Mutating a nanobody against a helix-turn-helix transcriptional regulator

Target, a helix-turn-helix transcriptional regulator from Alphaproteobacteria: MIQVLGRISGRWSLYVIMALMRGPMRFSELRRQVHGVSQKMLTQTLRELEEDGIVHRTVTPIIPPRVDYELTDMGRELQAPLTAISEWTERNGDRVARARERYAAAKGI

Starting nanobody, numbered sequentially along the chain: QVQLVETGGGLVQPGGSLRLSCTASGFTIDYFLMTWYRQAPGKQRELVAPISPDGGTANYTDSVRGRFTISRDNTKNMVYLQMNSLKPEDTAVYYCNVFEFDSWGQGTQVTVSS

Co-folded model of the target and the binder:
């Protein structure tokens, strides 16, 4: 339980999962969508997500080649919890900002 | 850092053979579909042959089918292109690449001339 949570909440894992919610993508498309990720880190992230059964990779050596990454059915089940977290952050953005202001004011003296 | 180094090019007569090698460093190639491309002077870079990550399936553009063979050795982190029955139109700089990466090496020159 906790080990799976740690894997999907890794620095780049969540961004890759969220990008793939929109549909299958090539490696270069993922790299553009996940700002700041290196080729090495994206490769490692995709291997881990594939190992965990969250991502499926299709590789067909036609001309031109077809290489796509997509969420599995299990991976798509993450849409609801990720949407709930995203909605919480939108609802509470101002509350968090104001809490940070109060904390900074209290600590700045 | 990702680096691909191509070797084995040279000058050869029509009908001759060459074996190109590609050495990868900074990553392992076993996860990726690998490709050979070539670029003749004044032309766009064209795909020659892709090979599946495990090496079990390969394909070829029509102009080289039956003459070229792509292979890989994942334990050595290398990709190869065996080129037989070479023709003057095969003259180009040859590049190996991970499909969909944006980085390229210098390539290796193949010149087929009598």

All structures and outcomes described here are computational predictions, and none has been checked by experiment.

The first variant carried F32A in the nanobody's CDR1 and was a far poorer predicted binder than the starting design, which served as the reference. Phe32 had rested against the target's Phe27 and Thr43, whereas alanine only grazed the target's Arg57. A methyl group was probably too little to replace the ring in this setting.

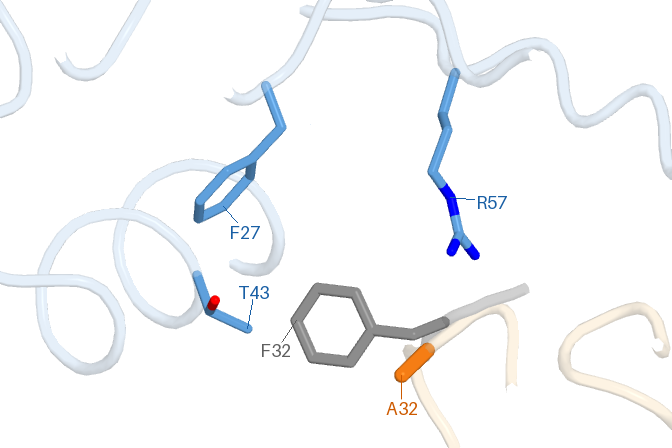
F32A beside target Phe27, Thr43 and Arg57, with the old side chain in gray, the new one in orange and target residues in blue. Here and below, any dashes link polar atoms that lie close in one sampled model; some don't hold up in repeat predictions, and the text doesn't count them.

Combining D30E in CDR1 with F99M in CDR3 sharply reduced predicted binding. In the reference, Asp30 formed a salt bridge with target Arg47, and Phe99 lay against target Pro65 and Val67. Glutamate keeps the charge but reaches farther, while methionine trades a flat ring for a flexible chain. The variant could not be placed reliably on the target, so its contacts were unknown and neither mutation could be singled out.

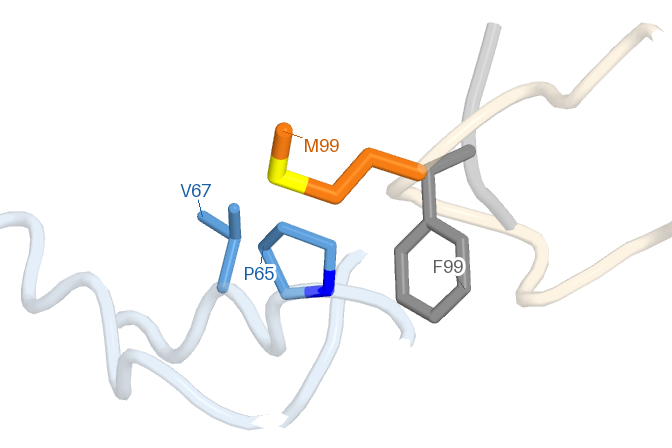
F99M with target Pro65 and Val67.

With T28Y in CDR1 and F101Y in CDR3, the modelled interface deteriorated. Thr28 had hydrogen-bonded to target Arg47, but the bulkier tyrosine found no lasting partner. Tyr101 kept the phenylalanine's contacts with target Phe27 and Gln39 and added a hydrogen bond to the latter. Next door, the nanobody's Glu100 gave up its salt bridge with target Arg26 and moved against target Phe27 and Val67. The lost polar interactions may have outweighed the new one.

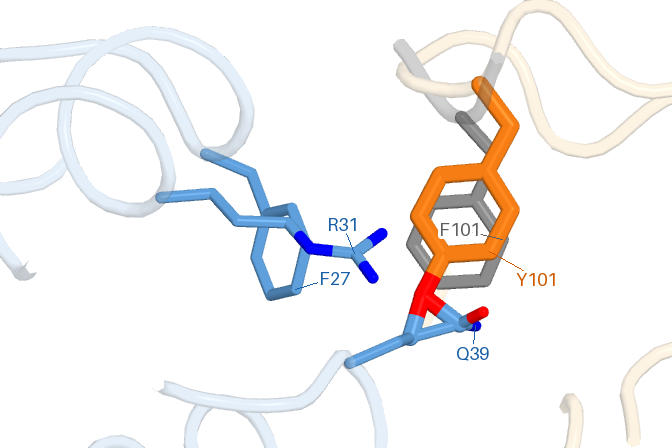
F101Y with target Phe27, Arg31 and Gln39.

Y31E in CDR1, together with T57F in CDR2, gave a much poorer predicted binder. Tyr31 had been extensively engaged, lying against target Leu46, Arg47, Arg57 and Tyr69 and hydrogen-bonding to target Glu50 and, through the backbone, to Arg57. Thr57 had touched target Pro61. No dependable binding mode emerged for the variant. Removing a ring and putting a negative charge near Glu50 could be costly, although the effect of T57F could not be separated.

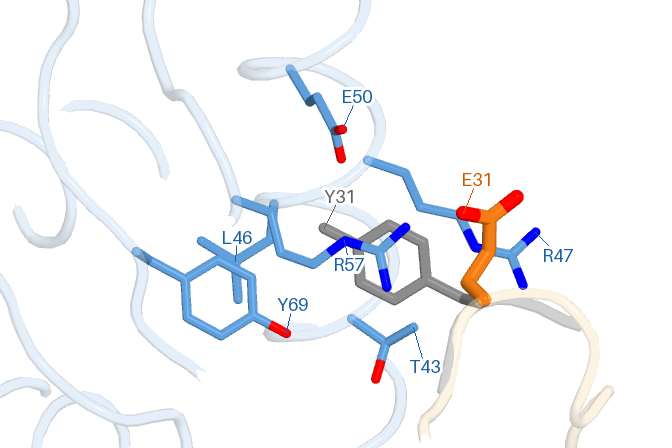
Y31E with target Leu46, Arg47, Glu50, Arg57 and Tyr69, the variant overlaid on the reference's pose.

The same positions were next mutated as Y31W and T57W, and predicted binding improved. Trp31 retained the hydrogen bonds and the contacts with target Leu46, Arg47 and Arg57, though not the one with Tyr69. Like tyrosine, tryptophan combines an aromatic surface with a hydrogen-bond donor. Trp57 reached beyond target Pro61 to Val59, covering more nonpolar surface than threonine had.

Elsewhere, the nanobody's Asp102 gained a backbone hydrogen bond with target Gln39, its Leu47 shifted from target Pro65 to Pro64, and its Leu33 lost touch with target Pro61 and Val67. Either tryptophan, or both, could have supplied the gain. This double mutant became the reference.

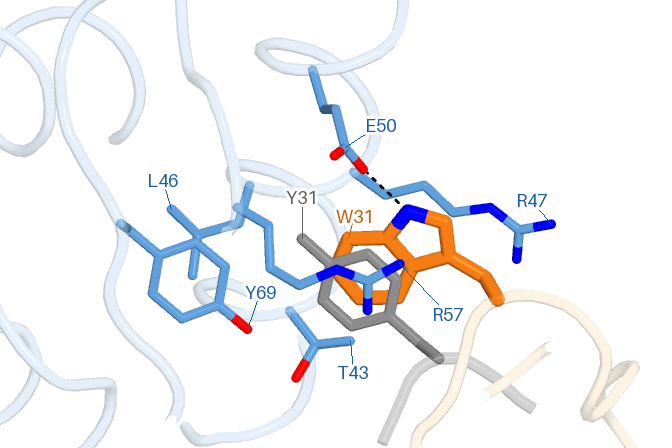
Y31W with target Thr43, Leu46, Arg47, Glu50, Arg57 and Tyr69.

F99Y left predicted binding essentially unchanged. The CDR3 ring still lay against target Pro65 and Val67, and the tyrosine added a hydrogen bond to the Pro65 backbone. A polar group must shed water to make such a bond, which may explain the lack of net benefit. The reference kept Phe99.

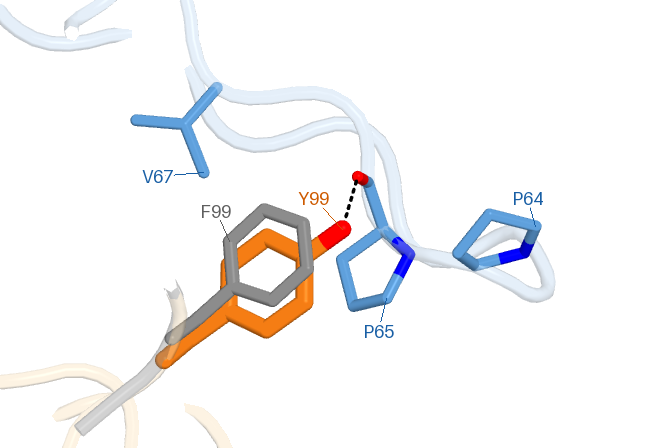
F99Y with target Pro64, Pro65 and Val67.

Farther along CDR3, S103Y reduced predicted binding. Ser103 had only brushed target Gln39, and tyrosine made no persistent contact at all. The nanobody's neighboring Asp102 also lost its backbone hydrogen bond with Gln39, suggesting that the larger side chain disturbed the loop while offering nothing in return.

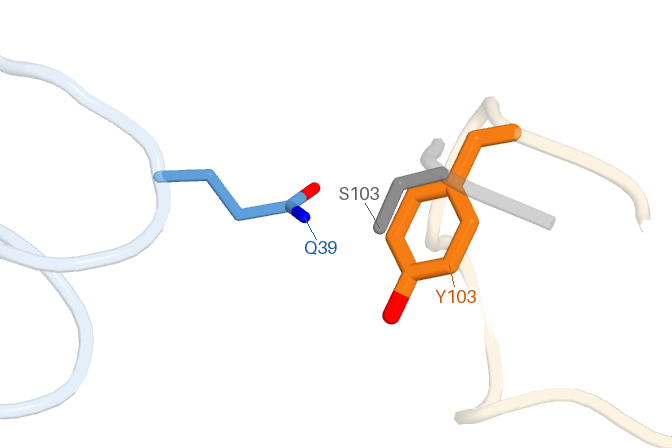
S103Y with target Gln39.

The variant pairing F32Y with D102E was a poorer predicted binder. Tyr32 touched target Thr43, just as Phe32 did in the reference. Glu102 preserved the backbone hydrogen bond with target Gln39 but lacked the salt bridge that Asp102 made with target Arg31. The longer side chain may have misplaced the charge, though a cost from the tyrosine hydroxyl could not be excluded.

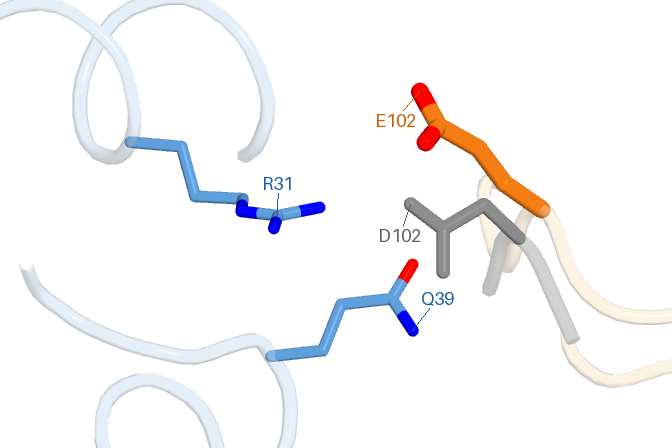
D102E with target Arg31 and Gln39.

W31K caused the modelled interface to deteriorate severely. Lysine kept the contact with target Arg47 and the backbone hydrogen bond with target Arg57, but lost the packing against Leu46 and Arg57 and the hydrogen bond to Glu50. The nanobody's Asp30 no longer paired with Arg47, and its Leu33 left target Val59. A new backbone hydrogen bond between nanobody Glu100 and target Gln39 did not compensate. A thin, positively charged chain seems a poor substitute for a ring in a site flanked by arginines.

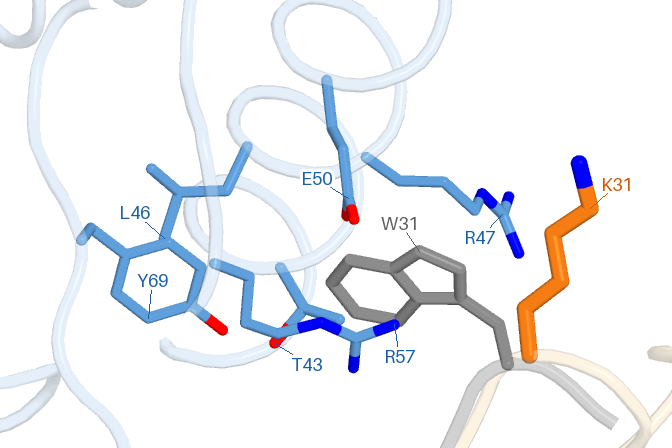
W31K with target Leu46, Arg47, Glu50, Arg57 and Tyr69.

F32V produced a better predicted binder. Phe32 had leaned on target Thr43, while valine made only glancing contact with Thr43 and target Arg57, so direct contacts did not explain the gain. The additions lay elsewhere: nanobody Gly26 formed a backbone hydrogen bond with target Lys40, Leu33 regained target Val67, and Ser103 hydrogen-bonded to target Gln39. Nanobody Asn59 lost its contact with target Ile63.

A compact, branched side chain may have let the loops settle more closely while still supplying bulk that alanine lacked, although alanine was tried only before the tryptophans were introduced. Val32 joined Trp31 and Trp57 in the new reference.

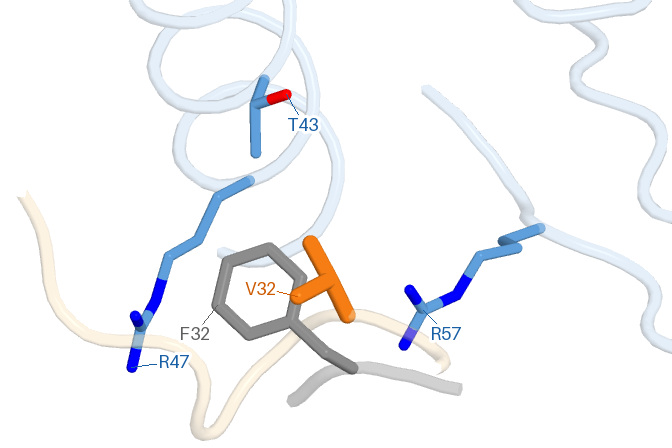
F32V with target Thr43, Arg47 and Arg57.

Predicted binding fell steeply with F27W and W31D, both in CDR1. The nanobody's Phe27 had lain against target Lys40, whereas Trp27 met target Arg47 instead. Asp31 formed a salt bridge with Arg47 and kept the backbone hydrogen bond with target Arg57, but lost the packing that Trp31 now made against target Thr43, Leu46, Glu50, Arg57 and Tyr69, along with the hydrogen bond to Glu50. Nanobody Asp30 lost its own bridge to Arg47, and Gly26 its bond to Lys40. The pair seems to have sacrificed a broad contact surface merely to swap one salt bridge for another.

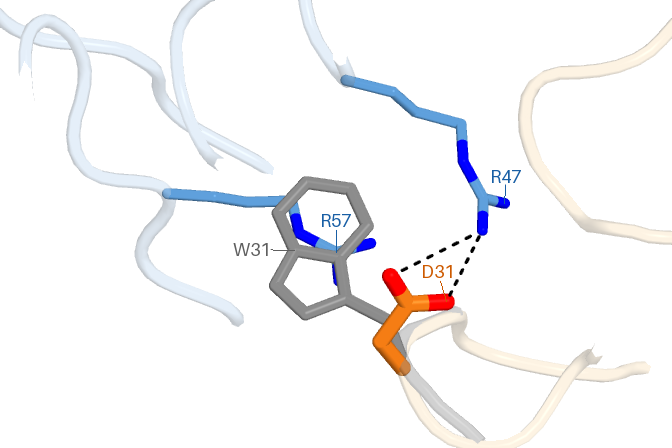
W31D with target Arg47 and Arg57, the reference nanobody overlaid on the variant's pose.

On its own, D102G made a far poorer predicted binder. Glycine barely reached target Gln39, and both the salt bridge with target Arg31 and the backbone hydrogen bond with Gln39 disappeared. The losses extended to CDR1, where Gly26 released target Lys40 and Leu33 left target Val59 and Val67. Asp102 therefore appeared to help position the whole nanobody, and glycine's flexibility may have compounded the missing charge.

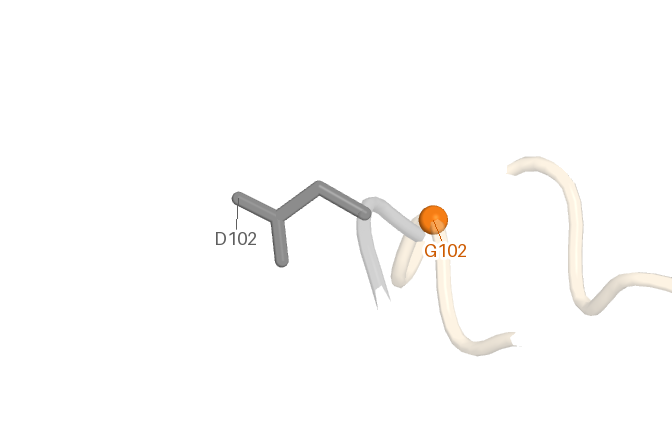
D102G, with the reference nanobody overlaid on the variant's pose and no target residue near enough to be drawn.

When W31Y was combined with F101L, the modelled interface deteriorated greatly. The restored Tyr31 held only the contact with target Arg47 and the backbone hydrogen bond with target Arg57, much less than it had in the starting design. Leu101 stayed against target Gln39 but lost target Phe27. The nanobody's Glu100 and Ser103 also lost their hydrogen bonds to the Phe27 backbone and Gln39, respectively. Since tyrosine had fitted well earlier, the loss of ring-to-ring contact at position 101 may have contributed, but the mutations were not tested separately.

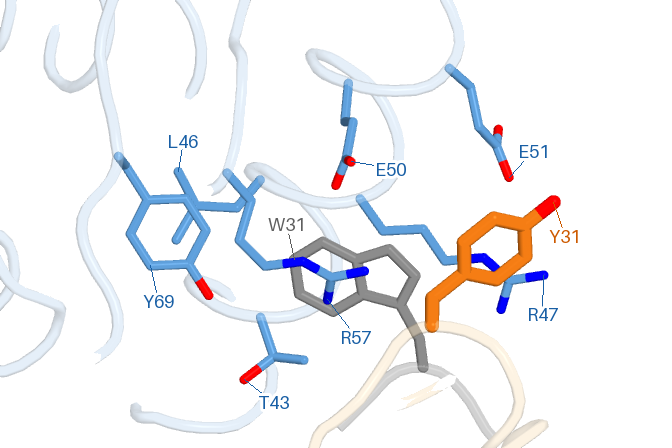
W31Y with target Thr43, Leu46, Arg47, Glu50, Arg57 and Tyr69.

F27S reduced predicted binding. The nanobody's Phe27 had rested on target Lys40, whose long hydrocarbon stem suits an aromatic neighbor, and serine kept no stable contact with the target. Nanobody Leu33 also slipped off target Val59 and Val67, hinting that the ring helped support CDR1 as a whole.

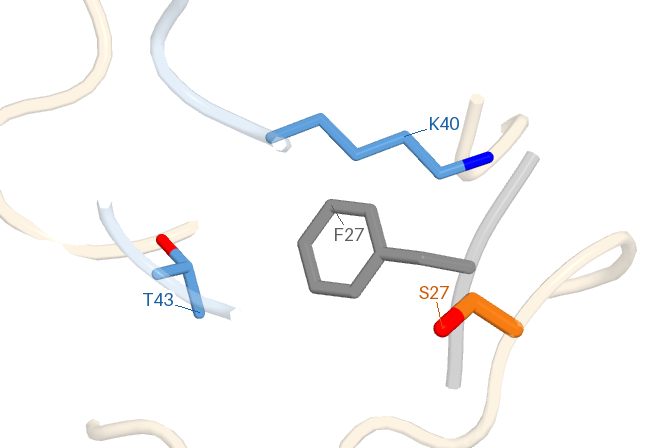
F27S with target Lys40 and Thr43.

The CDR1 pair G26R and L33T yielded a much poorer predicted binder. Arg26 lost glycine's backbone hydrogen bond with target Lys40, perhaps through charge repulsion, and found no replacement. Thr33, shorter and more polar than leucine, kept target Pro65 but no longer reached Val59 or Val67. In CDR3, Phe101 picked up target Thr43, but Glu100 lost its bond to the target's Phe27 backbone and Asp102 lost both Arg31 and Gln39. Either mutation could have caused this wider disruption.

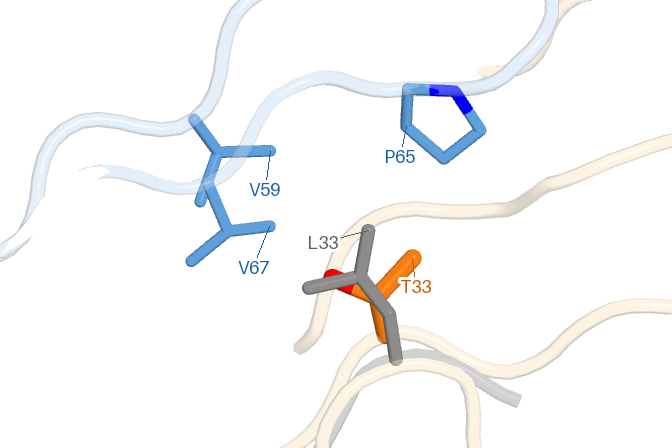
L33T with target Val59, Pro65 and Val67.

With G26Q, predicted binding was about the same. Glutamine kept the backbone hydrogen bond with target Lys40 and added no contact. Position 26 could thus accept a neutral side chain, and the reference retained glycine.

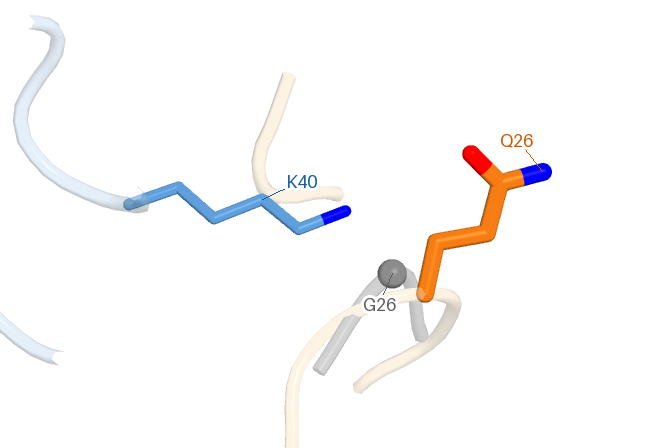
G26Q with target Lys40.

The best design overall carried Y31W, F32V and T57W. It was a far better predicted binder than the starting nanobody, and its interface was modelled with confidence.

Final nanobody: QVQLVETGGGLVQPGGSLRLSCTASGFTIDWVLMTWYRQAPGKQRELVAPISPDGGWANYTDSVRGRFTISRDNTKNMVYLQMNSLKPEDTAVYYCNVFEFDSWGQGTQVTVSS

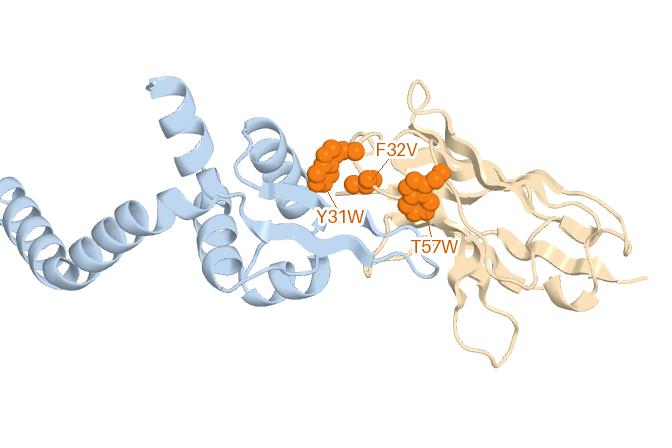
The final complex, with the target in pale blue, the nanobody in pale orange and the side chains that differ from the start as orange spheres.

For this target, the predictions favor a large aromatic hydrogen-bond donor at nanobody position 31, where tryptophan covered the target's Thr43, Leu46, Arg47, Arg57 and Tyr69 and bonded to Glu50. Beside it, they favor a compact valine at position 32. The target's nonpolar stretch from Val59 to Val67 was best matched by the nanobody's Leu33, Leu47, Pro50 and Trp57, with phenylalanine or tyrosine at 99 and Asn59 bonding to the target's Pro61 backbone. The models also favor keeping the nanobody's Asp30 and Asp102 opposite target Arg47 and Arg31, and its phenylalanines at 27 and 101 against target Lys40 and Phe27, respectively.

They argue against charged residues at nanobody position 31, stripping the side chain at 27, 32 or 102, and a bulky ring at 103. Lengthening either aspartate or shortening Leu33 also looked unfavorable, though these were tried only alongside other mutations. An extra hydrogen bond or salt bridge was not enough by itself to improve predicted binding, and the favored designs kept CDR1 and CDR3 seated on the target together.